# Mutating a nanobody against deoxyribonuclease I

The target is deoxyribonuclease I from Gammaproteobacteria, possibly a single domain of it.

Target sequence: MDFKAKKVMPRPSIRGMIARTYFYMSKQYNLRLSRQDQQLYQAWNKTYPVQEWERQRNQRVACVMGRGNEFVGPVNLKSCS

Starting nanobody, numbered sequentially rather than by an antibody scheme: QVQLVESGGGLVQPGGSLRLSCAASRSLSDFLTMGWYRQAPGKERESVASHDHMTGTDYADSVKGRFTISRDNAKNTVYLQMNSLKPEDTAVYYCTTTLWTTTGKSWGQGTQVTVSS

Predicted structure:
């Protein structure tokens, strides 16, 4: 999704997570991104680094889904049980 | 950081074949793009073959039908199969990659390919 072309920008607090979610979706499901979108998300990933709430969310999702988002960080599936 | 080591270059006669290898220091799944560039003496470096996860595989017009990029994920290795080689293919061949998460290309040291009768 090209947020700039639609002139709608998400809140800064979630931009990093949006970028990392698009990397995951593109890699896992071959979701296509323009080069401009790829560059935007690379910039957001750098500007808005992973915070603790996102790591915790990633771990919780991984426990339910069996895998997490590698672009956020590692997960511990053994600790789920 | 990414380290890339090319191998498989050498001297070959016109019409011959050669397979270049590029060993990566990390999983190939970390790369958004993987590709090969070449630089002949006195010329600028040019793209030969590339694979972009989102847009697919692309080749320079001068090598289409003769060169094939491929990979072995278990060995973390990218290949360039070069068939029907011509003297104009003589160059130093460089492996290059980009990561999903950051801009900028990583480059290997290069391997020499010489096509001469």
């Amino acid at each position: 999704m090209d947020f700039k072309a639609k002139k709608v920008m998400p809140r800064p607090s979630i931009r990093g997570m949006i970028a990392r979610t698009y990397f995951y979706m593109s890699k896992q499901y071959n979701l296509r991104l323009s080069r401009q979108d790829q560059q935007l998300y690379q910039a957001w990933n750098k500007t808005y680094p992973v915070q603790e709430w996102e790591r915790q969310r990633n771990q919780r999702v991984a426990c339910v889904m069996g895998r997490g988002n590698e672009f956020v960080g590692p997960v511990n599936l053994k600790s789920c049980s | 950081q990414v380290q890339l080591v090319e191998s498989g270059g050498g001297l070959v006669q016109p019409g011959g074949s050669l397979r270049l290898s590029c060993a990566a220091s990390r999983s190939l799944s970390d790369f958004l793009t993987m590709g090969w560039y070449r630089q002949a003496p006195g010329k600028e470096r040019e793209s030969v073959a590339s694979h972009d996860h989102m847009t697919g595989t692309d080749y320079a017009d001068s090598v289409k039908g003769r060169f094939t990029i491929s990979r072995d994920n278990a060995k973390n290795t990218v290949y360039l199969q070069m068939n029907s080689l011509k003297p104009e293919d003589t160059a130093v061949y460089y492996c290059t990659t980009t990561l999903w998460t950051t801009t900028g290309k990583s480059w290997g040291q290069g391997t020499q390919v010489t096509v001469s009768s």

All structures and binding outcomes here are computed predictions, with no affinity measurements behind them.

Step 1. H53→R, in the nanobody's CDR2, is expected to reduce affinity. Histidine lies against target K27 and hydrogen-bonds to target N30, whereas the arginine variant cannot be placed reliably on the target. A long, positively charged side chain may be a poor neighbor for that lysine. The starting design remains the current lead.

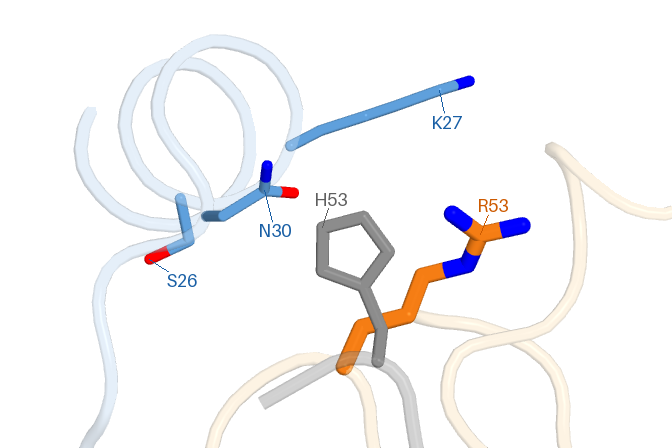
H53→R near target S26, K27 and N30, with the old side chain in gray, the new one in orange and target residues in blue. Dashes in these pictures mark polar contacts in a single prediction; the text goes by what most predictions agree on, which may be fewer bonds.

Step 2. With D30→G in CDR1, the modelled interface deteriorates. The aspartate sits near target E70, so removing it might seem to relieve a repulsion between negative charges. Yet the glycine variant finds no dependable binding position. Perhaps glycine loosens the loop, or the aspartate contributes something that outweighs the repulsion. D30 stays.

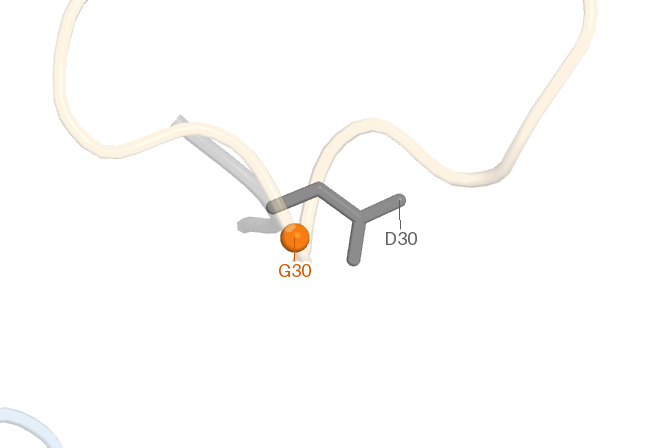
D30→G, with no target residue close enough to be drawn.

Step 3. D52→N in CDR2 and L99→G in CDR3 together improve the modelled interface. D52 has no consistent partner, but asparagine, whose amide can both donate and accept hydrogen bonds, forms one with target Q38. Position 99 only grazes target Q42, before and after. Nearby, nanobody M54 gains contact with target F23 and a backbone-to-backbone hydrogen bond with target L33, and nanobody T55 meets target R35. In CDR3, T101 loses target F71 and T103 loses target Q42. The grip seems to shift toward CDR2, though neither mutation can be credited alone. Both enter the current lead.

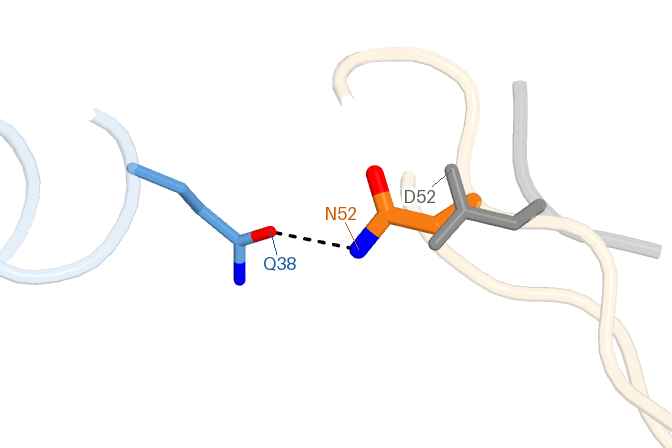
D52→N beside target Q38.

Step 4. Combining D30→Y in CDR1 with T101→I in CDR3 is expected to reduce affinity. In the current lead, D30 forms a salt bridge with target K27, and T101 rests against target F23. The double mutant yields no trustworthy complex. Tyrosine cannot supply the negative charge, and isoleucine is larger and less polar than threonine, so either could be responsible. Neither is kept.

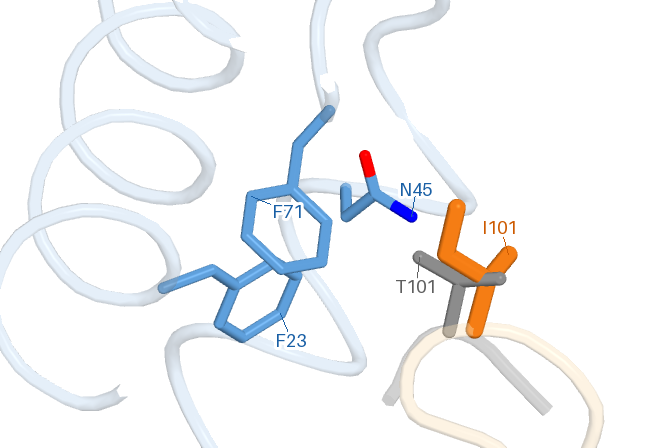
T101→I with target F23, N45 and F71.

Step 5. The modelled interface deteriorates when L32→I in CDR1 is paired with G99→R in CDR3. Before the change, L32 leans on target Q38 and G99 lies at the edge of target Q42; afterward, the nanobody's placement is uncertain. Isoleucine branches closer to the backbone than leucine, and arginine adds bulk and charge where there was no side chain. Their effects cannot be separated, and the current lead is unchanged.

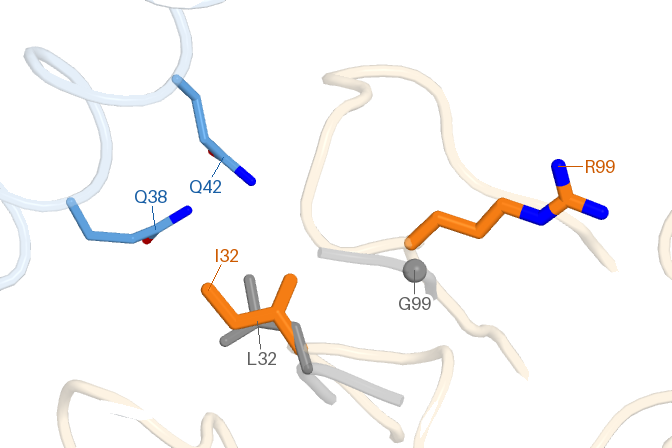
L32→I and G99→R with target Q38 and Q42.

Step 6. H53→Y is expected to enhance affinity greatly. In the current lead, histidine hydrogen-bonds to target N30. Tyrosine gives up that bond and instead lies against target K27, while nanobody T101 loses contact with target F23. A broad aromatic ring suits a lysine, since it can cover the hydrocarbon stem and interact favorably with the charged tip. That pairing plausibly outweighs the losses, and Y53 joins the current lead.

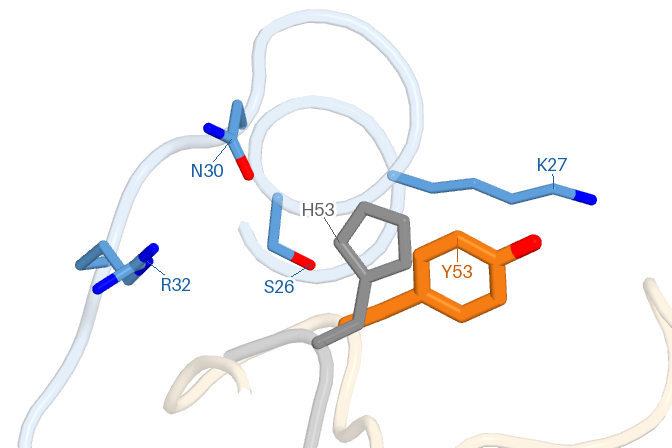
H53→Y among target S26, K27, N30 and R32.

Step 7. After T55→Y in CDR2, the modelled interface deteriorates sharply. Threonine touches target Q38. Tyrosine keeps that contact and adds both packing and a hydrogen bond with target R35. These contacts do not explain the outcome, and they show that added interactions need not make a better design. T55 is retained.

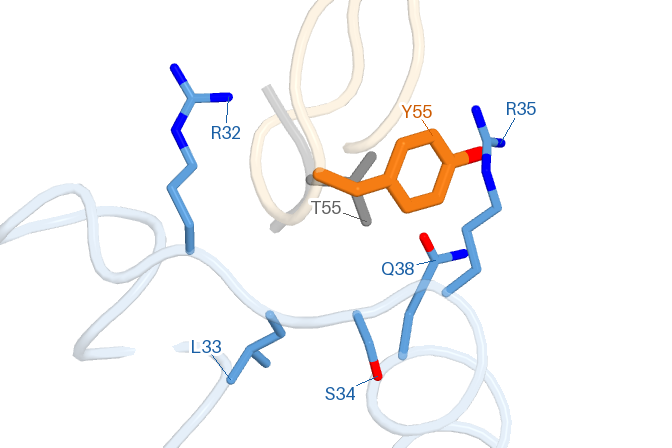
T55→Y with target R32, L33, S34, R35 and Q38.

Step 8. A large drop in affinity is expected from M54→Y in CDR2. Methionine nestles among target F23, S26, L33 and Q38, and its backbone hydrogen-bonds to that of L33. With tyrosine, no convincing bound arrangement emerges. A flexible, nonpolar chain can probably follow the contours of this site in a way that a wide, rigid ring cannot. The current lead keeps M54.

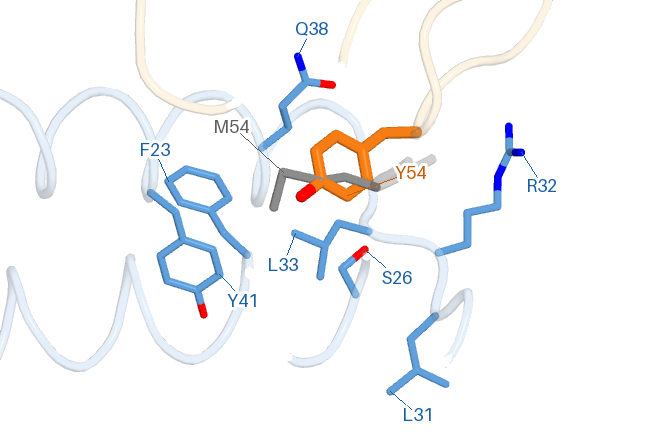
M54→Y surrounded by target F23, S26, L31, R32, L33, Q38 and Y41.

Step 9. Y53→D makes the modelled interface deteriorate severely. The ring's contact with target K27 disappears, and aspartate only brushes target S26 and L31. An acid might look like a natural partner for lysine, but no salt bridge forms. The position appears to need aromatic surface more than an opposite charge, and Y53 stays.

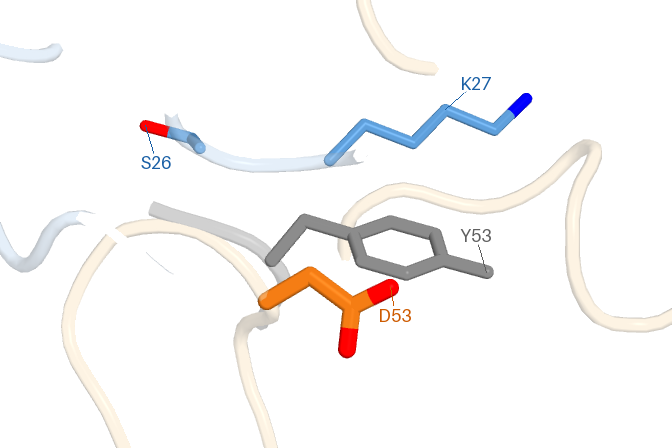
Y53→D near target S26 and K27.

Step 10. Y53→F is expected to reduce affinity. Phenylalanine still lies against target K27 and gains a backbone hydrogen bond to target R32, while nanobody S29 gains a hydrogen bond to K27. The setback is smaller than with aspartate, which fits the idea that the ring matters. Tyrosine's hydroxyl seems to help too, although the contacts do not show how. The current lead retains tyrosine.

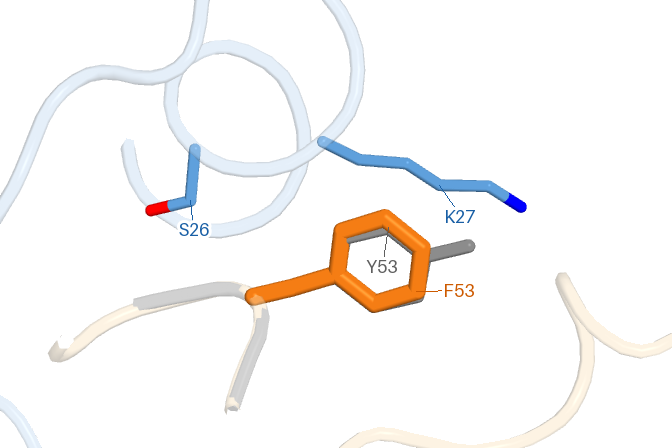
Y53→F next to target S26 and K27.

Step 11. The modelled interface deteriorates markedly with G56→A in CDR2. Glycine makes only a glancing contact with target R32, and alanine has no consistent partner, though nanobody S29 gains a hydrogen bond to target K27. Such small differences hardly account for the result. Glycine may permit a backbone turn that residues with side chains resist. G56 remains.

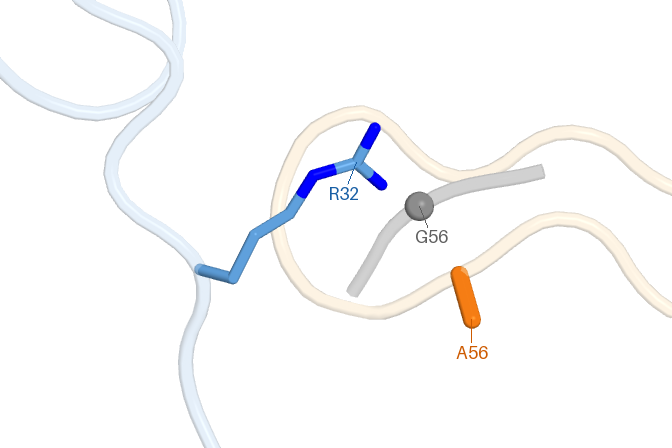
G56→A near target R32.

Step 12. S29→Y in CDR1 is expected to reduce affinity substantially. Serine just reaches target K27, whereas tyrosine lies against it and makes a backbone hydrogen bond to it. The contacts alone would suggest a gain and leave the loss unexplained. What suits position 53 does not transfer to every neighbor of this lysine, and the mutation is dropped.

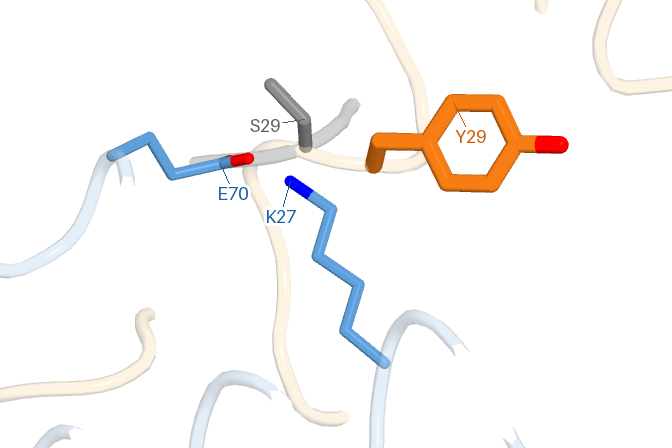
S29→Y with target K27 and E70.

Step 13. With M54→T, the modelled interface deteriorates steeply. Threonine preserves the backbone bond to target L33 and the contacts with target S26 and L33. However, it loses target F23 and trades packing against target Q38 for a hydrogen bond. Taken with the tyrosine result, this suggests that the site needs both reach and flexibility, which a short polar residue cannot provide. Methionine stays.

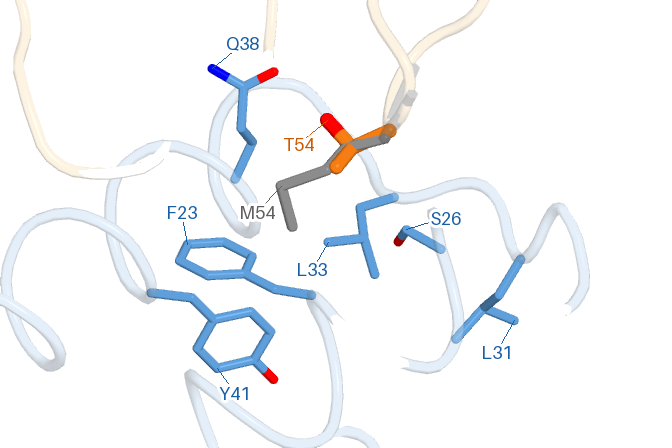
M54→T among target F23, S26, L31, L33, Q38 and Y41.

Step 14. M34→A in CDR1 is expected to enhance affinity. Neither residue makes a lasting contact with the target, but nanobody S29 gains a hydrogen bond to target K27. That bond also appears in the less favorable variants of steps 10 and 11, so it is unlikely to be the whole explanation. The smaller side chain may act indirectly, by letting the loops settle differently. A34 is carried into the current lead.

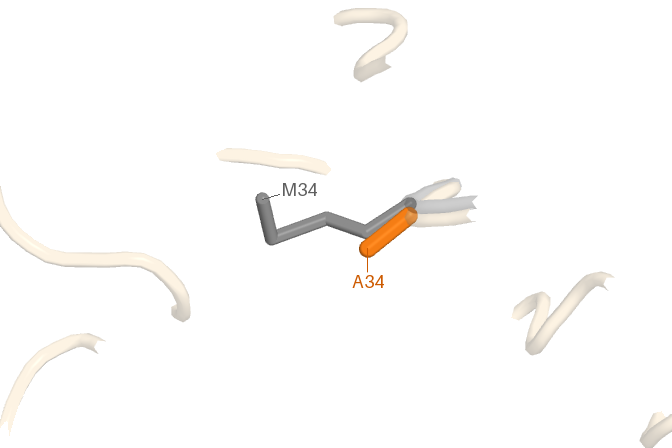
M34→A, with no target residue near enough to be shown.

Step 15. L32→Y causes the modelled interface to deteriorate considerably. Leucine sits against target Q38, while the larger tyrosine only skims target Q38 and Q42. Nanobody S29 also loses its hydrogen bond to target K27, and nanobody W100 loses its backbone bond to target Q42. A poor fit here seems to disturb both CDR1 and CDR3. L32 is kept.

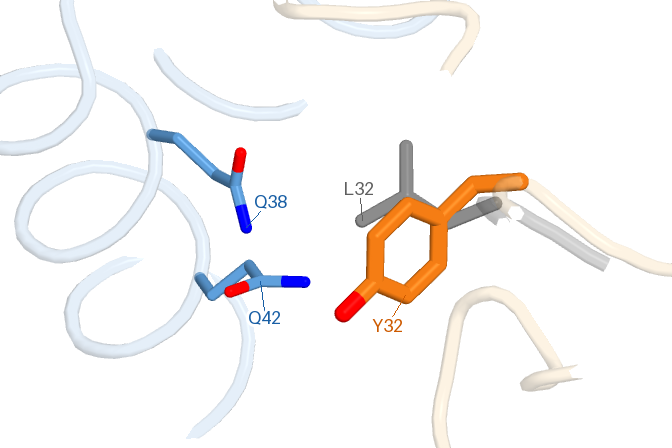
L32→Y beside target Q38 and Q42.

Step 16. Together, L32→I and G56→H are expected to reduce affinity strongly. The current lead has L32 against target Q38 and G56 just within reach of target R32, but the double mutant has no reliably modelled binding position. The earlier alanine result makes the loss of glycine a suspect. Isoleucine is never tested alone, so its share is unknown. Neither mutation is adopted.

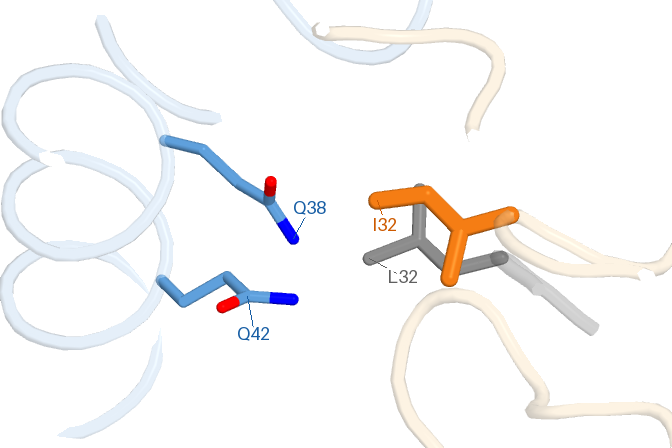
L32→I with target Q38 and Q42.

The best design overall is the one from step 14, carrying M34→A, D52→N, H53→Y and L99→G. Its predicted binding is far better than that of the starting nanobody, and its modelled interface is of moderate confidence.

Final sequence: QVQLVESGGGLVQPGGSLRLSCAASRSLSDFLTAGWYRQAPGKERESVASHNYMTGTDYADSVKGRFTISRDNAKNTVYLQMNSLKPEDTAVYYCTTTGWTTTGKSWGQGTQVTVSS

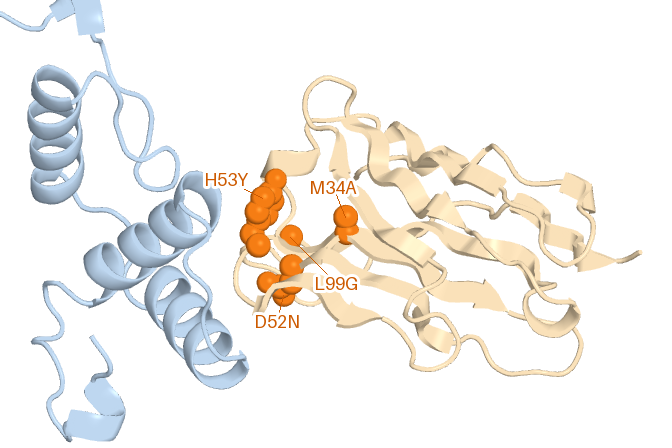
The whole final complex, with the target in pale blue, the nanobody in pale orange and side chains that differ from the start as orange spheres.

For this target, the predictions favor an interface centered on CDR2. Nanobody position 53 does best with tyrosine, whose ring lies against target K27 while its backbone bonds to target R32. Position 54 suits a long, flexible, nonpolar methionine that reaches target F23, S26, L33 and Q38 and pairs its backbone with L33. Target Q38 also takes a hydrogen bond from nanobody N52 and close contact from the moderately sized L32 and T55.

Outside CDR2, the small, polar S29 hydrogen-bonds to target K27. Nanobody W100, never mutated here, covers target F23, K27 and F71 and makes a backbone bond to target Q42. The predictions also favor glycine at nanobody position 56, alanine at 34 and aspartate at 30, with glycine at 99 supported only in combination with other changes. They argue against arginine or aspartate at 53, a short polar side chain at 54, and tyrosine at 29, 32, 54 or 55, even where the ring adds contacts.